# Reading a Minibinder Interface, One Side Chain at a Time

## The starting design

The starting design was a 65-residue minibinder aimed at a YhcH/YjgK/YiaL family protein from Collinsella tanakaei. All structures and binding effects described here were computed, and however reasonable they look, none was measured.

Target sequence: MIYGALEDLPRYRGFCRSLDVLIDWLAENDPASLDVGSHAILGDKVFANVMAPTTRPEEGAHYETHRRYHDLQIDVEGRESFKVSQGETTLVEPFNEADDFELVDAVNGIAGDLDKGRFAIFVANEPHMPTLEFPGDGAAPVKKICFKLIADEFFDE

Starting binder: LAELIKRELREKLALFPSRVPGVPAGRKSLRDADRAGSPEARARHIQDAIANLISAIRYVLRELQ

The two are predicted to dock like this:
């Protein structure tokens, strides 16, 4: 994962072609102005999923992974906690090729948080558990964006 | 009622290729609605699913032009 201040995102130019596309788009567009829904930036290679979910407890939650896309996640309103694992995983639901989605449990992880002005990139194949309750907040509404960034090995398909 | 709405949204999303922006996100929102801890959280997830279906329709319409 990569975690930092959104204003510093351009220092990661060169990580992958999709991120460079997003960095250029962010220079001309305010993501906070996007309505809930999906917004194409470069066809199906780079797009924004804008969501207005309610945060959930960690108890009973599972990690998710993606094989084709990296996730760059930001919160434009509210705050959340997330977990990311680098440890061994146990399958909960098999890979869904149509949704680029797998559900797993993992034994190790680090925790972080997101609020306005920060980003997290969860790379392809990296188990992540976003949209968790921030300590002390309980279940709370957020407005967040998951930018989907196609991984370089799939960019020219 | 909520179960009927979720079923209808799943059926409509299934009309589109999975790579259309909005389709996987809409299906994710419906899975989140199934696991929601309150009626308010479920409603927000269903609203997100509706927005993603509309986004998928708009994307396809632009591709036809």
């Amino acid at each position: 994962m990569i975690y930092g201040a959104l204003e510093d995102l351009p220092r990661y130019r060169g990580f992958c072609r999709s991120l460079d596309v997003l960095i250029d788009w962010l220079a001309e567009n305010d993501p906070a102005s996007l309505d809930v829904g999906s917004h194409a930036i470069l066809g199906d290679k780079v797009f924004a999923n804008v969501m207005a979910p309610t945060t959930r407890p960690e108890e009973g939650a599972h990690y998710e992974t993606h094989r084709r896309y990296h996730d760059l996640q930001i919160d434009v309103e509210g705050r959340e906690s997330f977990k990311v694992s680098q440890g061994e995983t146990t399958l909960v639901e098999p890979f869904n090729e149509a949704d680029d989605f797998e559900l797993v449990d993992a034994v190790n992880g680090i925790a972080g948080d997101l609020d306005k002005g920060r980003f997290a990139i969860f790379v392809a194949n990296e188990p992540h558990m976003p949209t968790l309750e921030f300590p002390g907040d309980g279940a709370a509404p957020v407005k967040k964006i998951c930018f989907k960034l196609i991984a370089d090995e799939f960019f020219d398909e | 009622l909520a179960e009927l709405i979720k079923r209808e949204l799943r059926e409509k999303l299934a009309l589109f290729p999975s790579r259309v922006p909005g389709v996987p996100a809409g299906r994710k929102s419906l899975r989140d609605a199934d696991r929601a801890g309150s009626p308010e959280a479920r409603a927000r997830h269903i609203q997100d699913a509706i927005a993603n279906l509309i986004s998928a329709i708009r994307y396809v319409l632009r591709e036809l032009q």

The binder's third helix lay along target strands and loops, reaching from Thr54 past Ala52, Val36 and Ser38 to Ala40. A binder loop set Pro21 against the target's Asp44 and Phe47. From the second helix, Arg27 and Arg31 formed salt bridges with the target's Asp99.

## 1. R19H

R19H, in the binder's loop, gave a poorer predicted binder than the start. Arg19 had been near the target's Arg68, so removing its positive charge might have relieved repulsion. Yet with histidine the model found no reliable placement for the binder, a result the original contacts did not explain.

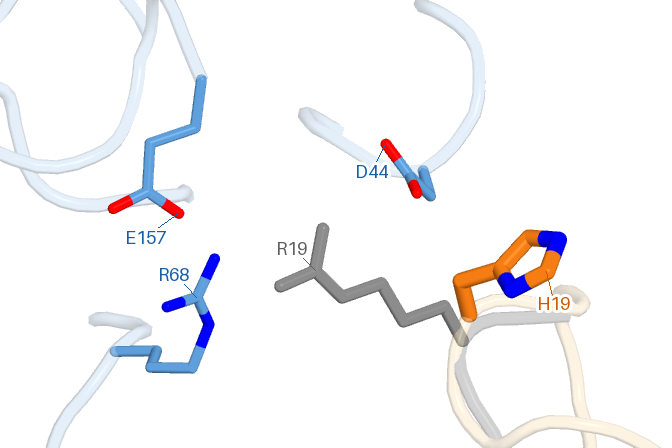
R19H overlaid on the earlier pose near target Asp44, Arg68 and Glu157, with the old side chain gray, the new one orange and target residues blue. Each close-up shows one of several predicted models, with close polar atoms joined by dashes; the discussion ignores those that don't recur across predictions.

## 2. N52D

N52D, in the third helix, was computed to be favorable and was carried forward. Asn52 had hydrogen-bonded to the target's Ser38, including its backbone, whereas aspartate only grazed Gly37 and Ser38. Elsewhere, the binder's Arg44 gained a hydrogen bond to the backbone of target Val142. That may have contributed, since the local contacts offered no reason for a gain.

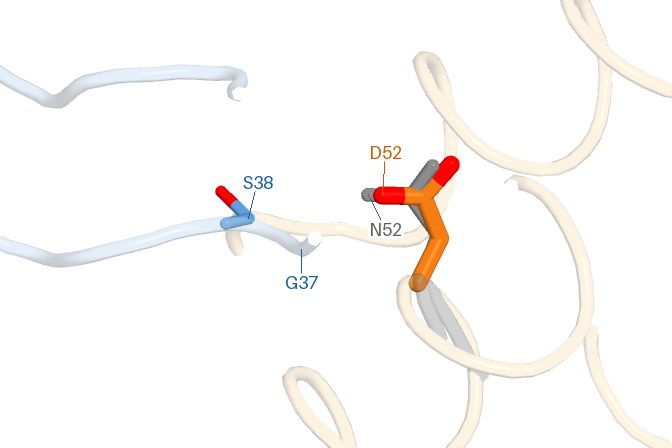
N52D beside target Gly37 and Ser38.

## 3. Y59F

With Y59F, late in the third helix, the binder was predicted to bind more weakly than the best design so far. Tyr59 had rested against the target's Ala40 and Gly43, and phenylalanine kept only Ala40. The two side chains differ by one hydroxyl, which probably supplied the reach to Gly43.

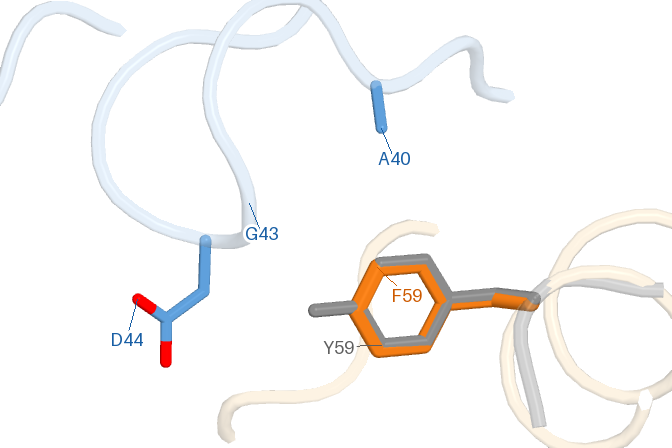
Y59F with target Ala40, Gly43 and Asp44.

## 4. A51L

A51L made the design far less likely to bind, by the model. Ala51, in the third helix, had fitted its methyl group against the target's Val36. Leucine left no dependable binding arrangement. Although it is also hydrophobic, its three extra carbons probably crowded a closely fitted spot.

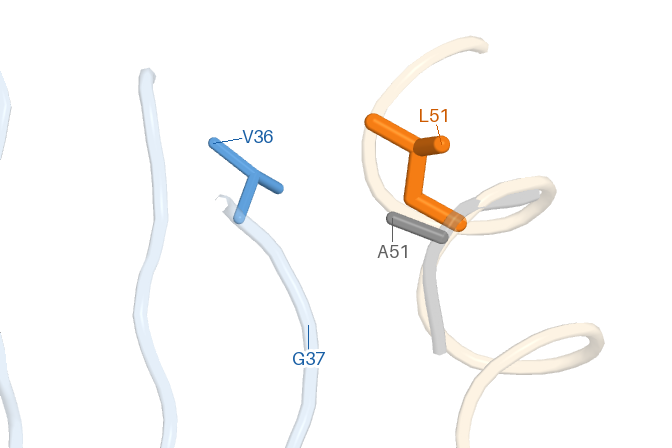
A51L next to target Val36 and Gly37.

## 5. P21R

The loop change P21R was computed to be strongly unfavorable. The ring of Pro21 had nestled against the target's Asp44 and Phe47. Arginine might in principle have paired with that aspartate, but no convincing complex emerged. A long, flexible side chain was probably a poor substitute for a compact ring that also restrains the backbone.

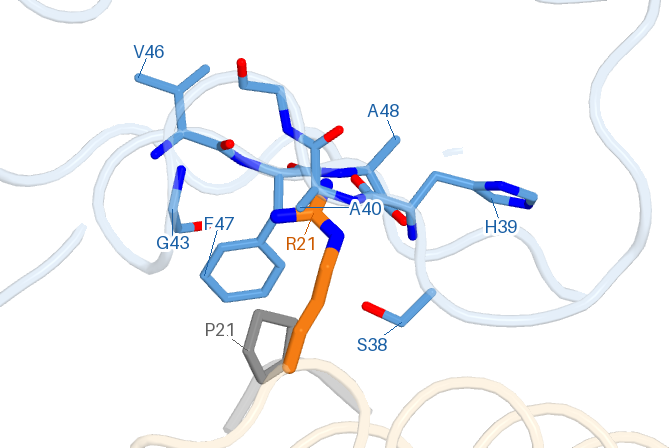
P21R overlaid on the earlier pose, among target residues including Ser38, Ala40, Gly43 and Phe47.

## 6. D48E

D48E, in the third helix, yielded a poorer predicted binder. Asp48 had touched the target's Val36, Met51 and Ala52 and hydrogen-bonded to the Ala52 backbone. Glutamate kept all but the Val36 contact, yet the binder shifted. Its Ala41 left target Thr54, and its Arg44 lost target Pro141 and Val142. One extra methylene apparently displaced the helix.

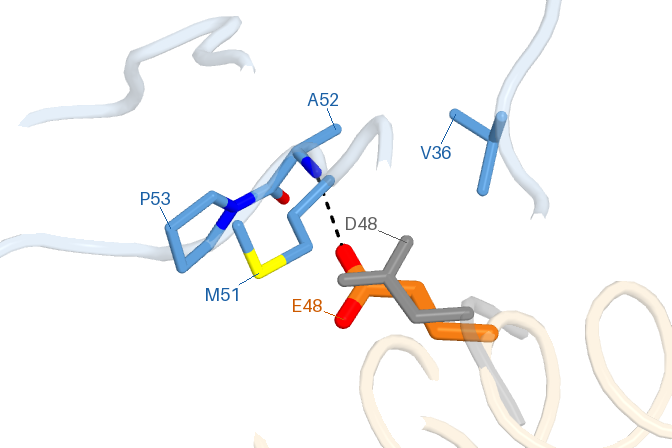
D48E with target Val36, Met51, Ala52 and Pro53.

## 7. D48N

After D48N, the design was much less likely to bind, by the model. Asparagine is about the size of aspartate but swaps the carboxylate for a neutral amide, a weaker partner for a backbone NH such as that of target Ala52. The binder's position became uncertain. Together with D48E, this suggested that both charge and length mattered here.

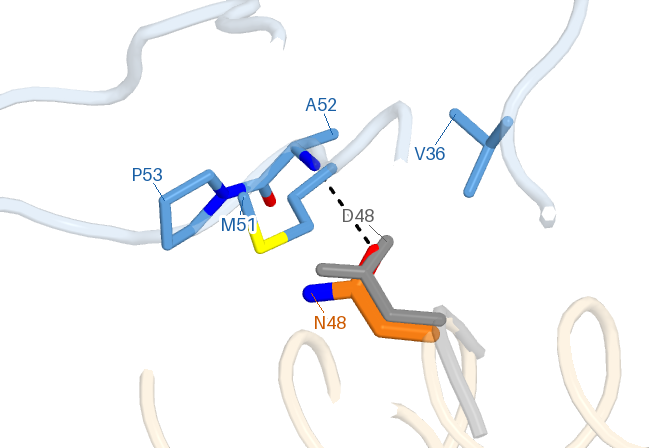
D48N near target Val36, Met51, Ala52 and Pro53.

## 8. S18N

S18N, in the loop, left predicted binding essentially unchanged and was not kept. Serine and asparagine both leaned on the target's Ala98, so either small polar residue seemed adequate. The binder's Arg19 gained a salt bridge with target Glu157 but also approached the like-charged Arg68, and these effects may have canceled.

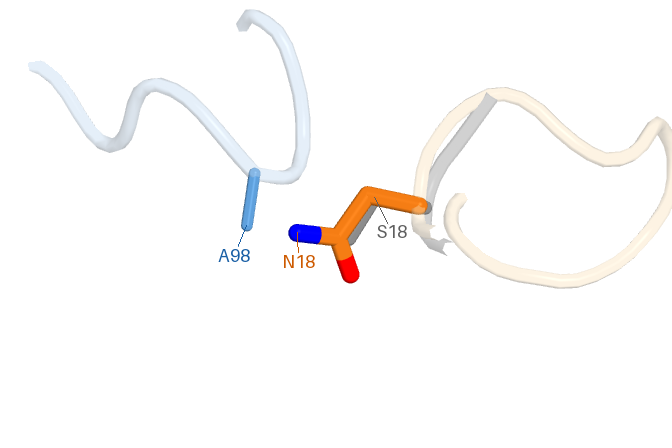
S18N beside target Ala98.

## 9. P21S

P21S produced a much poorer predicted binder. With serine replacing the loop proline that had met target Asp44 and Phe47, the model could not dock the binder with confidence. Since a small residue fared badly just as a large one had, the likely cause was the loss of proline's shape and rigidity.

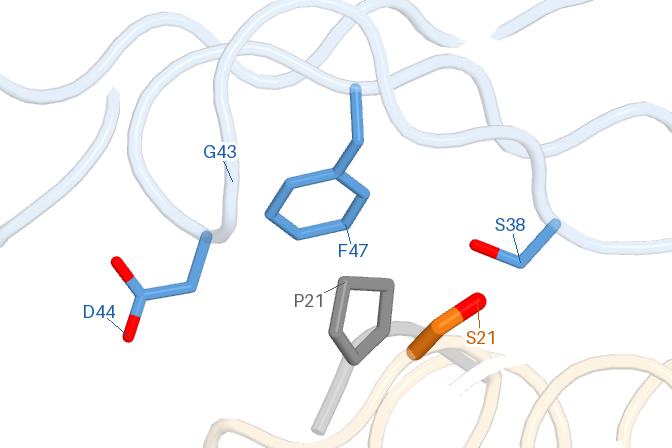
P21S overlaid on the earlier pose, with target Ser38, Gly43, Asp44 and Phe47.

## 10. R44F

R44F, in the third helix, was predicted to bind far more weakly. Arg44 had hydrogen-bonded to the backbones of target Ala52 and Val142 while lying against Ala52 and Pro141. Phenylalanine gave no trustworthy pose. A rigid ring without polar groups was probably ill suited to this patch of exposed backbone.

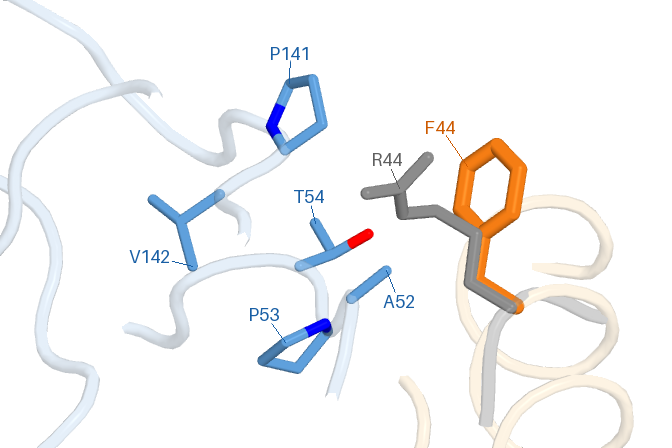
R44F overlaid on the earlier pose, near target Ala52, Pro53, Thr54, Pro141 and Val142.

## 11. D52E

D52E was computed to be about neutral, so aspartate stayed. Asp52 had only skimmed the target's Gly37 and Ser38. Glutamate extended to Val50 and Met51 too, but just as lightly, and the binder's Lys28 gained contact with target Phe101. Extra reach without close packing seemed to add little.

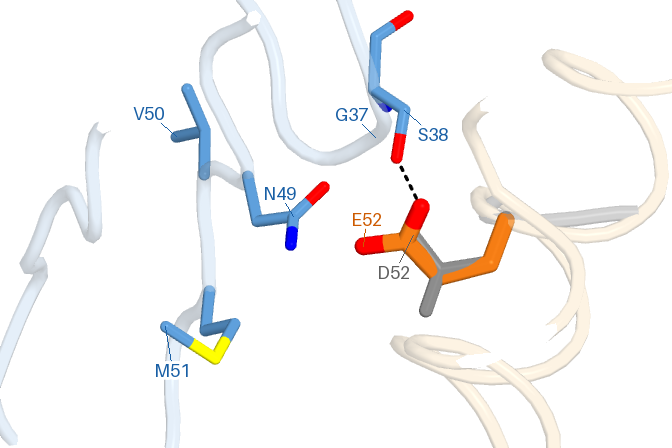
D52E with target Gly37, Ser38, Asn49, Val50 and Met51.

## 12. P24Q

P24Q, in the second helix, gave a better predicted binder and became the best design so far. Pro24 had rested on the target's Asp99. Glutamine kept that contact and added a hydrogen bond to the backbone of target Ala98, to which the binder's Ser18 now also bonded. These bonds plausibly outweighed the renewed approach of binder Arg19 to target Arg68.

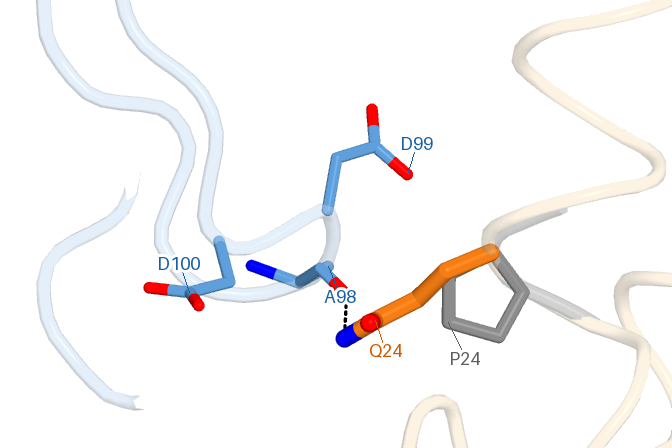
P24Q beside target Ala98, Asp99 and Asp100.

## 13. H45K

By the model, H45K left the binder far less likely to bind. His45, in the third helix, had lain against the target's Pro53, and with lysine no well-defined complex formed. Flat rings often pack well on proline, and a flexible, charged chain probably could not provide the same surface.

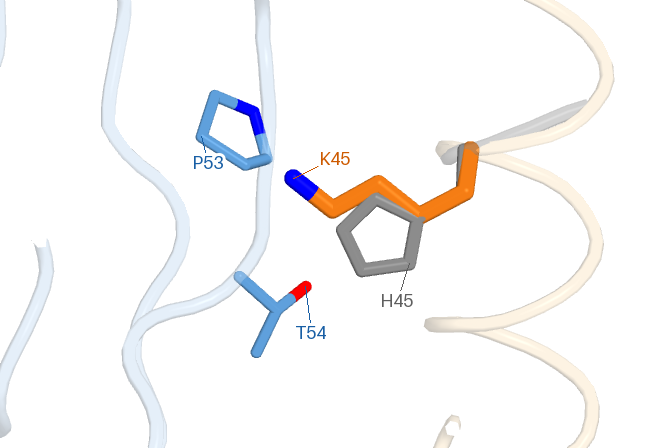
H45K overlaid on the earlier pose, with target Pro53 and Thr54.

## 14. D52F

With D52F, the design was predicted to bind much more tightly, and the change was kept. Where aspartate had hardly met the target's Gly37 and Ser38, phenylalanine packed against both and against Asn49 and Met51. Glycine has no side chain, so it can leave room for a ring to lie on a strand. The ring probably filled space that Asn, Asp and Glu had covered poorly.

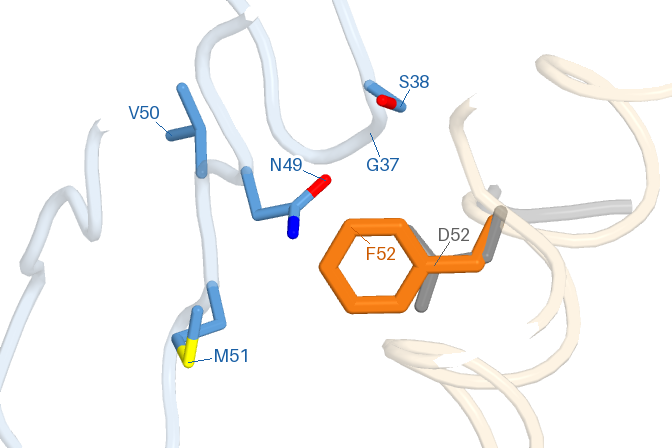
D52F with target Gly37, Ser38, Asn49, Val50 and Met51.

## 15. R44N

R44N made no clear difference to predicted binding and was not adopted. In the best design so far, Arg44 touched target Ala52 and Pro141 and hydrogen-bonded to Thr54 and the Ala52 backbone. Asparagine retained only the Thr54 bond, while the binder's Arg19 gained a salt bridge with target Glu157. Read alongside R44F, this suggested that polarity mattered more here than length or charge.

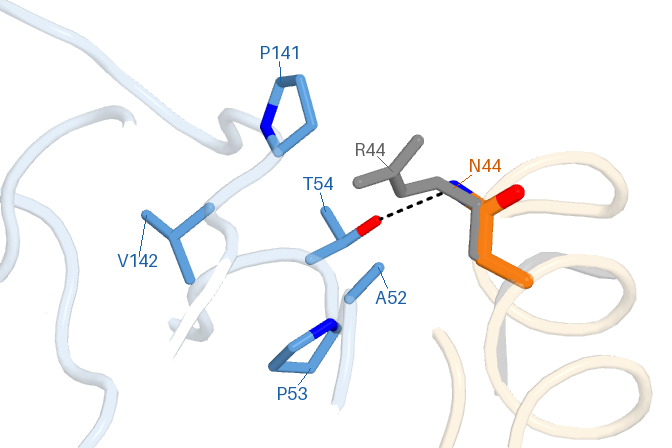
R44N near target Ala52, Pro53, Thr54, Pro141 and Val142.

## 16. R19A

R19A was computed to be unfavorable and was dropped. Arg19 had merely brushed the target's Asp44, and alanine made no lasting contact. Nearby, the binder's Ser18 lost its hold on target Ala98, and its Gly22 lost a backbone hydrogen bond to target Ser38. New contacts from binder Arg27 to target Asp99 and binder Tyr59 to the target's Ala40 backbone did not compensate. Since histidine had also done worse, arginine may have supported the loop indirectly.

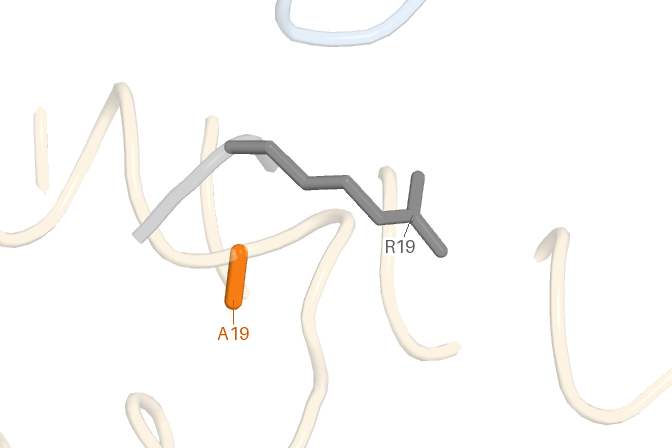
R19A, with the earlier binder overlaid on the new pose and no target residue close enough to be drawn.

## The resulting design

The best design overall came from design 14. It differed from the start by P24Q and N52F, the latter reached through aspartate. It was a far better predicted binder than the start, with a confidently modelled interface.

Final binder: LAELIKRELREKLALFPSRVPGVQAGRKSLRDADRAGSPEARARHIQDAIAFLISAIRYVLRELQ

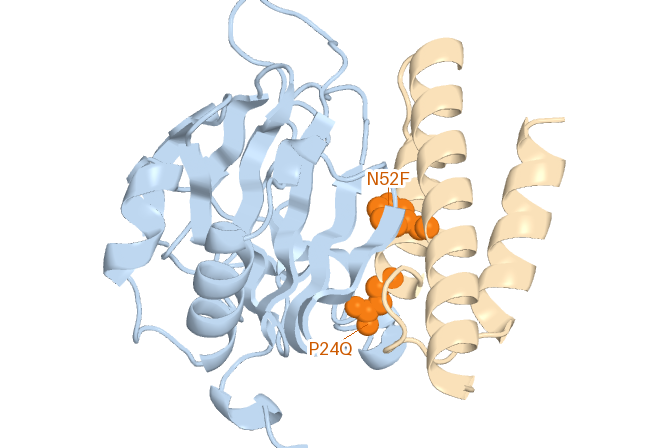
The whole final complex, with the target pale blue, the binder pale orange and the side chains that differ from the start as orange spheres.

## What this target wants from a binder

Along the third helix, the predictions favored an aromatic ring at position 52, covering the target's Gly37, Ser38, Asn49 and Met51. Around it they favored a small Ala51 against target Val36, a short, charged Asp48 at the target's Ala52 backbone, His45 on target Pro53, and Tyr59 reaching target Ala40 and Gly43. Position 44 accepted polar side chains of quite different lengths.

In the loop and second helix, they favored Pro21 against target Asp44 and Phe47, Arg19 despite its sparse contacts, and a hydrogen-bonding Gln24 at the target's Ala98 backbone. Position 18 accepted serine or asparagine. The salt bridges from Arg27 and Arg31 to target Asp99 persisted, but neither position was varied.

The predictions argued against added bulk at 51, an aromatic ring at 44, lysine at 45, and any loss of the proline at 21 or the arginine at 19. Even conservative changes at 48 and 59 were computed to be unfavorable.